User: The target is an interleukin family protein from Episquamata: MNSLIAHVLLLLVLKNAHSQFIDCGHFSDNLPLRLRELRTTFNKIKDYFQDRDSELDTMLLKQDLLEDFKSYLGCQSVGEMIHFYLEDVLPKVSTDNPVKQDVDFLGNMLLDLRQLIKRCHRFFICERKNKTVKAVKDTYEKLQDKGIYKAIGEFDIFVDYIEQYLIMKMKN

The starting minibinder is: MEIEIQKYRFLVKEGNKIVTAQRVRDEVVVYKKVGDTVTRIPVDPSVVNYTAEEIIELLIEFLNQ

In silico complex, binder last:
């Protein structure tokens, strides 16, 4: 009983580790393409959101968030920021908005990226909570209905933050 | 006059006037706000290669226009 159970558990652990390793290998091959797709799609809607962002003295994505992305907190904070855009930002764009289709396409690409990162993060356990993302969310909420223009207007900064996190993880 | 320098964003502010530059990869965009009015200011693509000091000097120029 104990030997058979231990053998089955070992096989399950080895199977899971092997699957995550293969996914992380494919992740490295696909990363430049996925980031380019995000940037290309954002460029279609960039002017729309940035031109309509009136809160020029507010900065949503600050240096302390990038430092958290590049730290041991990065896997958690990257995931939380992707969730923020997918759940709190992009869905607020009205179905009547002329750029809604491109916003939805951006959201699908971001969701695909999250799922890819999530598979590789199982290999690198995320052990800590991130408080800097709360500050981003609080600033966004203070902007109320103006928040989407600020947040989506800074989306290219967000993509560059994700890229820096991923480059750091692949080097180490 | 208030000046903020970040990796991706530069801001100069005085009174009711704000000028910002956002630089990401190979692009720079500049906006000016006077009161409630926001205007995009076109800039030469070479601005992407400016030092932070050169960008701030440019934004001060726009602030005073």
């Amino acid at each position: 009983m104990n030997s058979l159970i231990a053998h089955v558990l070992l096989l399950l652990v080895l199977k899971n580790a092997h699957s995550q390793f293969i996914d992380c290998g494919h992740f490295s091959d696909n990363l430049p393409l996925r980031l380019r797709e995000l940037r290309t799609t954002f460029n279609k809607i960039k002017d729309y959101f940035q031109d309509r962002d009136s809160e020029l003295d507010t900065m949503l994505l600050k240096q302390d968030l990038l430092e958290d992305f590049k730290s041991y907190l990065g896997c958690q904070s990257v995931g939380e920021m992707i969730h923020f855009y997918l759940e709190d930002v992009l869905p607020k764009v009205s179905t009547d908005n002329p750029v809604k289709q491109d916003v939805d396409f951006l959201g699908n690409m971001l969701l695909d990226l999250r799922q890819l990162i999530k598979r590789c993060h199982r290999f690198f356990i995320c052990e800590r909570k991130n408080k800097t993302v709360k500050a981003v969310k609080d600033t966004y909420e203070k902007l109320q209905d103006k928040g989407i223009y600020k947040a989506i207007g800074e989306f290219d900064i967000f993509v560059d933050y994700i890229e820096q996190y991923l480059i750091m993880k692949m080097k180490n | 006059m208030e000046i903020e320098i970040q990796k991706y964003r530069f801001l100069v502010k005085e009174g009711n006037k704000i000028v910002t530059a956002q630089r990401v990869r190979d692009e720079v965009v500049v906006y000016k706000k006077v009161g409630d009015t926001v205007t995009r200011i076109p800039v030469d693509p070479s601005v992407v290669n400016y030092t932070a000091e050169e960008i701030i000097e440019l934004l001060i120029e726009f602030l005073n226009q």

How does it sit?

Advisor: It lays its strands across target helices and a loop. Binder Tyr8, Gln22 and Val24 cover the helix around target Ile157, while binder Arg9, Leu11, Lys13, Ile18, Thr20, Tyr31 and Lys33 meet the loop around target Leu56 and Asp57. Every structure and change in binding here is computed rather than measured.

User: How is the favourability of binding affected by substituting binder lysine 7 to alanine and arginine 40 to histidine?

Advisor: It is predicted to fall sharply. In the parent, the best design so far, Lys7 hydrogen-bonds to target Gln164 and Arg40 forms a salt bridge with target Asp47. Alanine cannot make that bond and histidine is mostly neutral, but the candidate has no reliable pose, and neither substitution can be singled out.

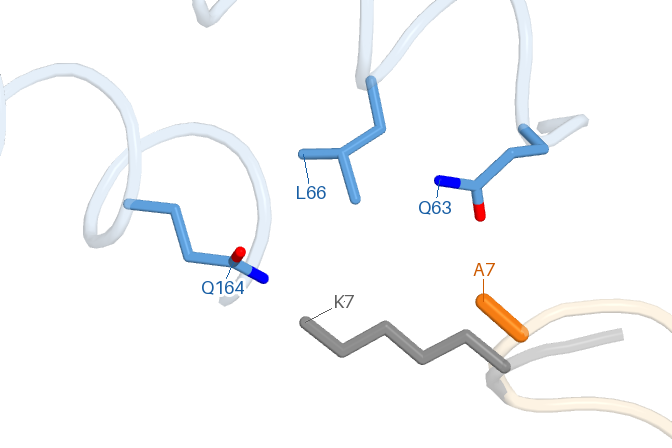
Lysine 7 to alanine, overlaid on the parent's pose near target Gln164, with the old side chain gray, the new orange and target residues blue. The close-ups each come from a single predicted structure, whose polar contacts are dashed; some don't hold up in repeat predictions, and the text doesn't count them.

User: Would tyrosine 8 to isoleucine with valine 38 to tryptophan be preferred over the parent?

Advisor: No, the parent is predicted to bind far better. Its loop residue Tyr8 rests against target Ile157, Asp160 and Tyr161 and hydrogen-bonds to Asp160 and Gln164, while its Val38 touches target Ser54. The candidate's placement is uncertain, but isoleucine lacks the ring and hydroxyl, and tryptophan may crowd the target loop.

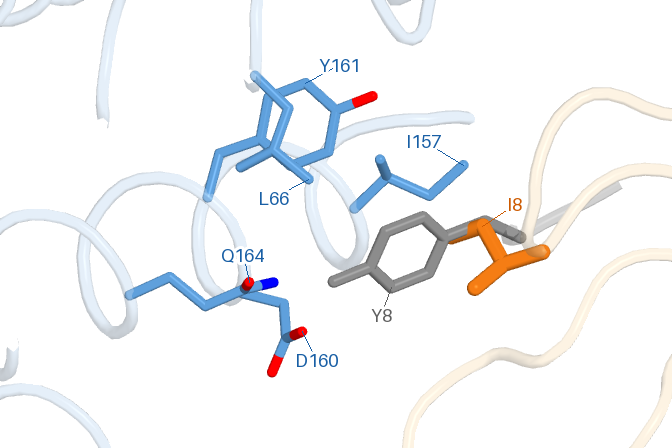
Tyrosine 8 to isoleucine, overlaid on the parent's pose near target Ile157, Asp160 and Tyr161.

User: After glutamine 22 to arginine and valine 24 to lysine, how well does it bind?

Advisor: Far less well, the prediction says. Both original residues touch target Asp156 and Ile157, with Gln22 hydrogen-bonding to the aspartate. No dependable pose emerges, though a charged lysine may suit the valine's packing site poorly.

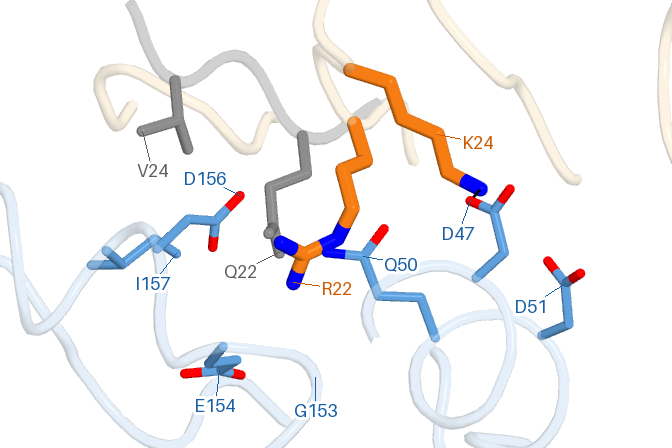
Glutamine 22 to arginine and valine 24 to lysine, with target Asp156 and Ile157.

User: What do arginine 9 to threonine and valine 24 to histidine do to binding?

Advisor: Computed favourability drops steeply. Arg9 hydrogen-bonds to the backbone of target Leu56 and Thr58 and lies against Met59. Threonine may be too short for that, and histidine too bulky to replace Val24, but the new contacts are unresolved.

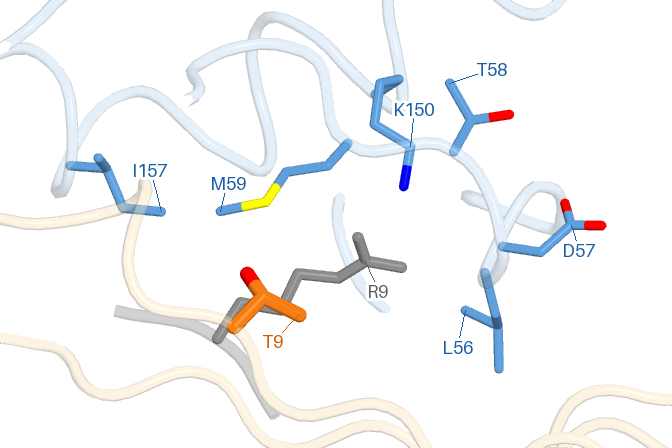
Arginine 9 to threonine, overlaid on the parent's pose near target Leu56, Thr58 and Met59.

User: Would tyrosine 8 to valine with arginine 9 to leucine be preferred?

Advisor: No, the predictions strongly favor the parent. Its Tyr8 hydrogen-bonds to the target helix and its Arg9 to the target loop. Hydrocarbon side chains cannot do so, which may be why this candidate finds no convincing placement.

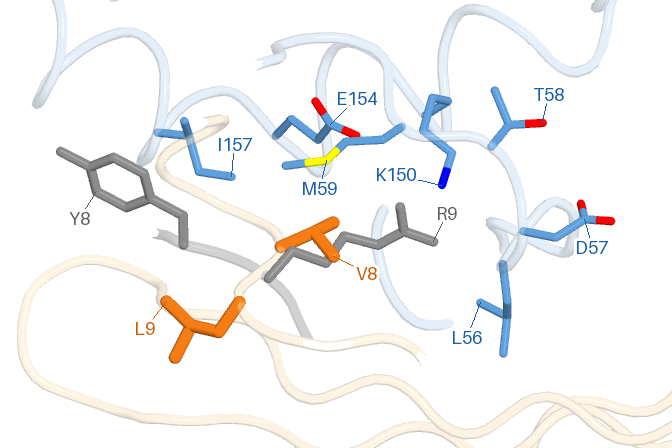
Tyrosine 8 to valine and arginine 9 to leucine, overlaid on the parent's pose near target Met59 and Ile157.

User: How well does it bind after arginine 9 to tyrosine and valine 29 to arginine?

Advisor: It is predicted to bind far better, and becomes the parent. Tyr9 keeps the backbone bond to target Leu56 and the packing against Met59, gives up the bond to Thr58, and removes a positive charge near target Lys150. Val29 only grazes the target, whereas Arg29 forms a salt bridge with target Asp47, hydrogen-bonds to Gln50 and lies along Lys46 despite their like charges. Either substitution, or both, could supply the gain.

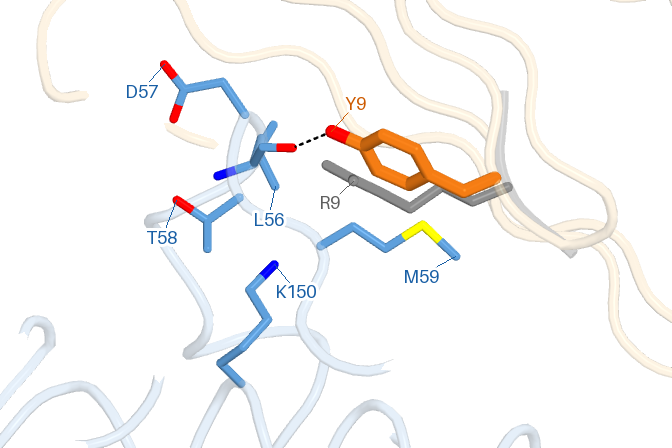
Arginine 9 to tyrosine, with target Leu56, Met59 and Lys150.

User: How is binding affected by arginine 25 to lysine and arginine 40 to glutamine?

Advisor: Its modelled favourability goes far down. Arg25 pairs with target Glu163, and Arg40 with target Asp47. Lysine keeps the charge with less reach and glutamine is neutral, so both bridges may suffer, though the pose is too uncertain to tell.

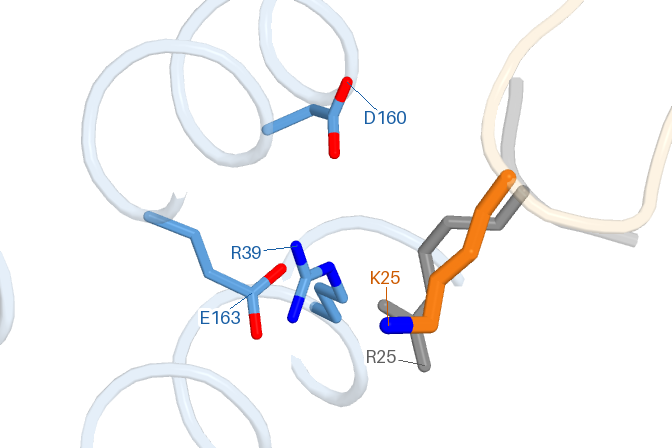
Arginine 25 to lysine, with target Arg39 and Glu163.

User: Would glutamine 6 to valine with isoleucine 18 to asparagine be preferred?

Advisor: No, the parent is expected to bind much better. Gln6 leans on target Met59 and Ile18 on target Asp57. The candidate cannot be placed reliably; perhaps valine falls short, or asparagine, a poorer strand former, unsettles the sheet.

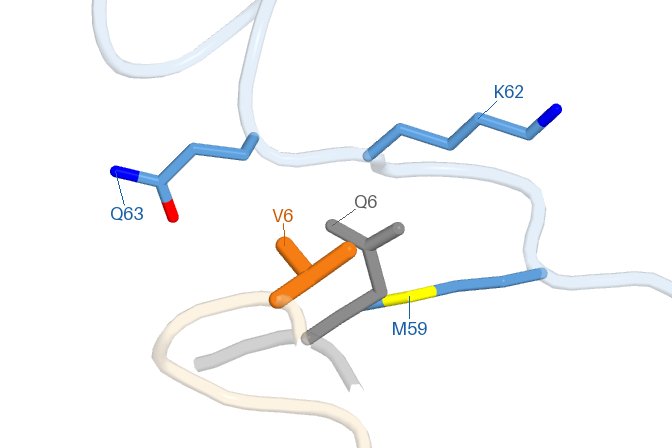
Glutamine 6 to valine, with target Met59, Lys62 and Gln63.

User: After isoleucine 18 to tryptophan and arginine 29 to glycine, how well does it bind?

Advisor: Much less well, by prediction. Glycine removes the side chain reaching target Asp47 and Gln50 and may loosen its strand, while tryptophan may be too large for Ile18's place against target Asp57. There is no trustworthy pose to check either idea.

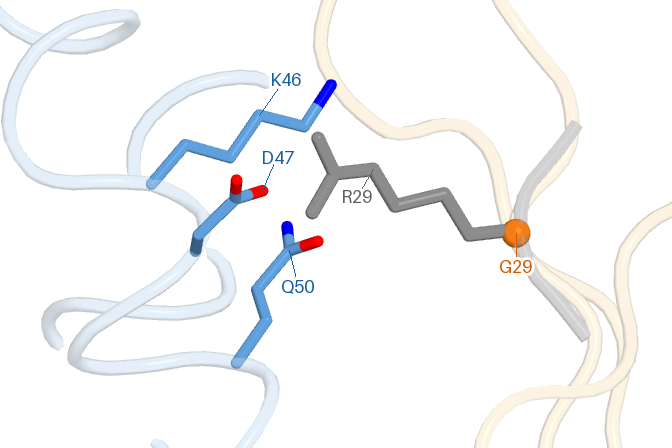
Arginine 29 to glycine, overlaid on the parent's pose near target Lys46, Asp47 and Gln50.

User: How do threonine 20 to valine and valine 38 to isoleucine affect favourability?

Advisor: It is predicted to be about the same, so the parent stays. Position 20 still touches target Leu56, and position 38 target Ser54. Old and new side chains all branch near the backbone, which plausibly preserves the fit.

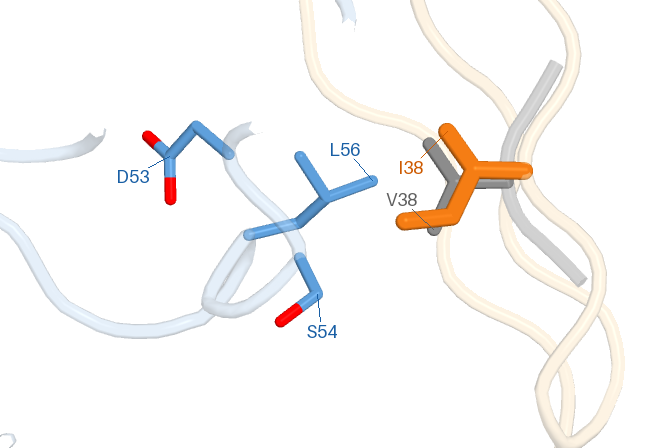
Valine 38 to isoleucine, with target Ser54 and Leu56.

User: Would threonine 20 to isoleucine with lysine 33 to tryptophan be preferred?

Advisor: No, computed binding is far better for the parent. Thr20 and Lys33 both touch target Leu56, and the lysine hydrogen-bonds to the backbone of target Ser54. Added bulk or loss of that bond could be responsible, but the candidate's pose is unsettled.

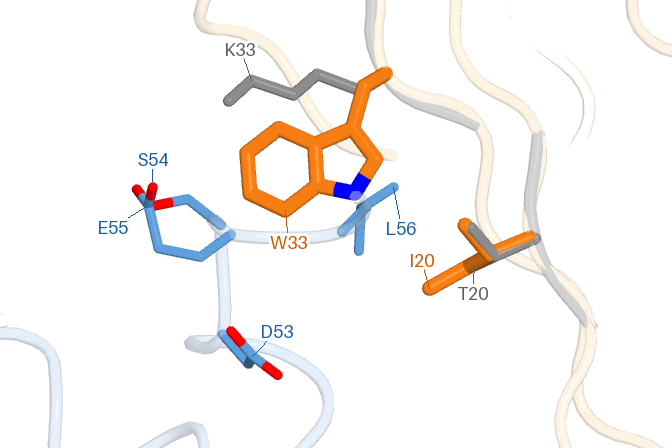
Threonine 20 to isoleucine and lysine 33 to tryptophan, overlaid on the parent's pose near target Ser54 and Leu56.

User: How well does it bind after lysine 7 to glutamate and glutamine 22 to arginine?

Advisor: Better than before, according to the prediction, and both substitutions carry forward. Glu7 loses the lysine's bond to target Gln164 and only brushes Gln63 and Leu66. Arg22 turns the hydrogen bond with target Asp156 into a salt bridge, bonds to the backbone of Gly153 and lies against Glu154 and Ile157. That acidic patch plausibly suits arginine, hinting that Lys24 is the trouble in the earlier pairing, though neither is tested alone.

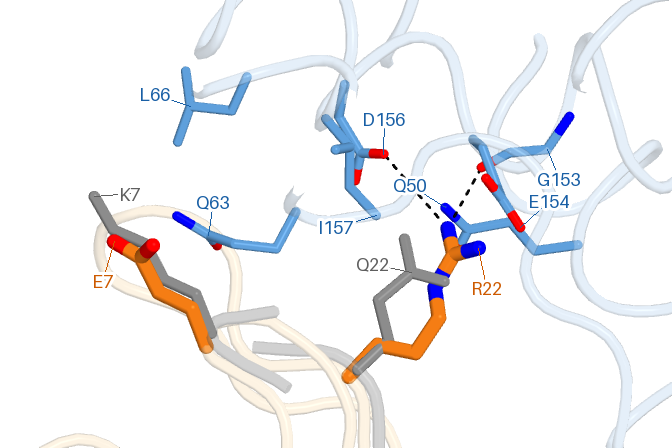
Lysine 7 to glutamate and glutamine 22 to arginine, with target Gln63, Gly153 and Asp156.

User: What happens to favourability with tyrosine 31 to threonine and lysine 33 to histidine?

Advisor: A large fall is predicted. Tyr31 spans target Gln50, Asp51 and Leu56, hydrogen-bonding to Asp51, whereas Thr31 reaches only the leucine. His33 also touches it but loses the bond to target Ser54. Binder Arg29 shifts from target Lys46 toward Gln50 and Asp51, apparently without compensating for the shorter side chains.

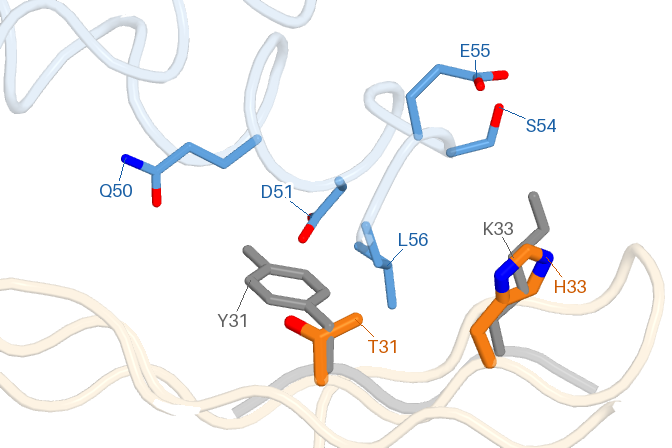
Tyrosine 31 to threonine and lysine 33 to histidine, with target Asp51, Ser54 and Leu56.

User: Would threonine 20 to lysine with glutamate 27 to lysine be preferred?

Advisor: No, the parent is modelled as binding better. Lys20 keeps the contact with target Leu56 and gains a bond to its backbone, but binder Tyr9 loses its own, and the new charge sits near target Lys150. Lys27 forfeits the salt bridge to target Lys46. Both sites seem ill suited to positive charge.

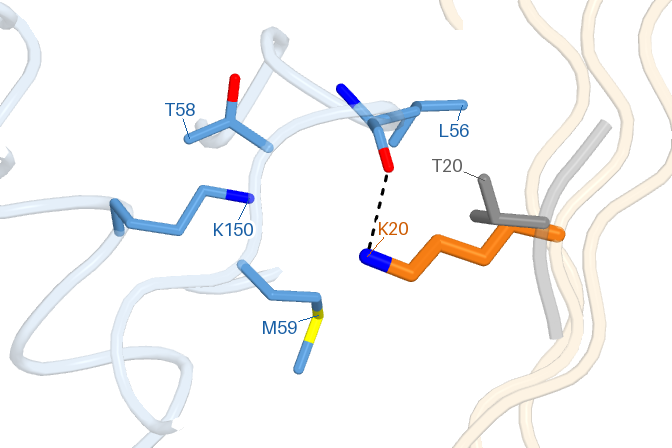
Threonine 20 to lysine, with target Leu56 and Lys150.

User: After tyrosine 8 to phenylalanine and leucine 11 to serine, how well does it bind?

Advisor: Predicted binding is far weaker. Phe8 holds neither the tyrosine's bonds to target Asp160 and Gln164 nor its packing, and Ser11 loses the leucine's contact with target Asp57. The tyrosine hydroxyl may anchor the ring, although the serine could share the blame.

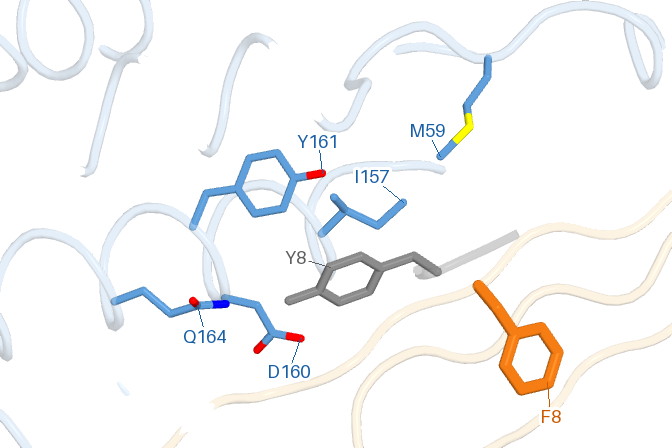
Tyrosine 8 to phenylalanine, with target Asp160, Tyr161 and Gln164.

User: How is favourability affected by arginine 25 to aspartate and arginine 40 to tyrosine?

Advisor: It is expected to go down, so the parent stays. Asp25 trades the bridge to target Glu163 for one to Arg39, but approaches the like-charged target Asp160, which loses its bond to binder Tyr8. Tyr40 drops the bridge to target Asp47 and finds no lasting contact. These costs seem to outweigh the gains, including a bridge from binder Arg29 to target Asp51.

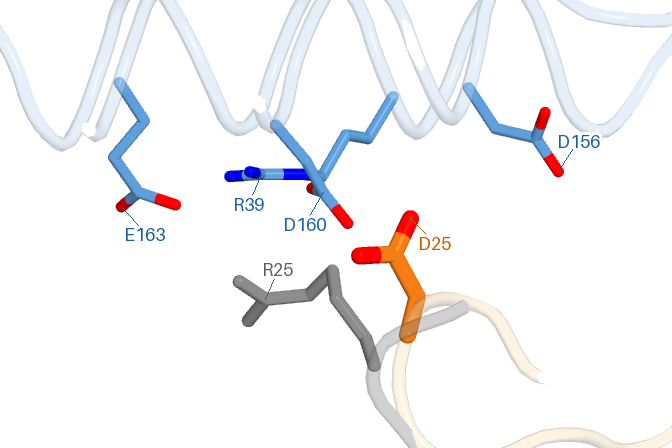
Arginine 25 to aspartate, with target Arg39, Asp160 and Glu163.

User: Which design is best overall?

Advisor: The one carrying Glu7, Tyr9, Arg22 and Arg29, with a confidently modelled interface and far better predicted binding than the start: MEIEIQEYYFLVKEGNKIVTARRVRDEVRVYKKVGDTVTRIPVDPSVVNYTAEEIIELLIEFLNQ

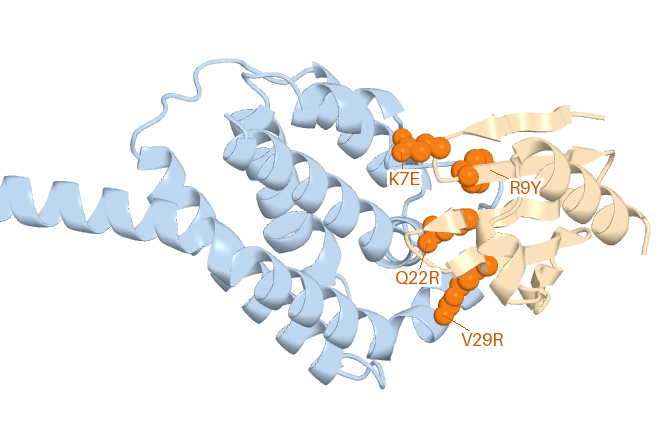
The whole final complex, with the target pale blue, the binder pale orange and side chains that differ from the start as orange spheres.

User: What does this target want from a binder?

Advisor: The substitutions come in pairs, so individual roles are inferred. The predictions favor binder arginines at 22, 25, 29 and 40, reaching the target's helical acids Asp156, Glu163 and Asp47, and a glutamate at 27 facing target Lys46. They favor tyrosines at 8, 9 and 31, which both pack and hydrogen-bond, and a compact valine at 24. Along the target loop, they favor keeping binder Leu11, Ile18 and Lys33, with modest branched side chains at 20 and 38.

They disfavor shortening the long polar side chains at 29, 31 and 33, stripping the hydroxyl from Tyr8, placing tryptophan against the target loop, and putting lysines at 20 and 27, beside the target's own positive charges.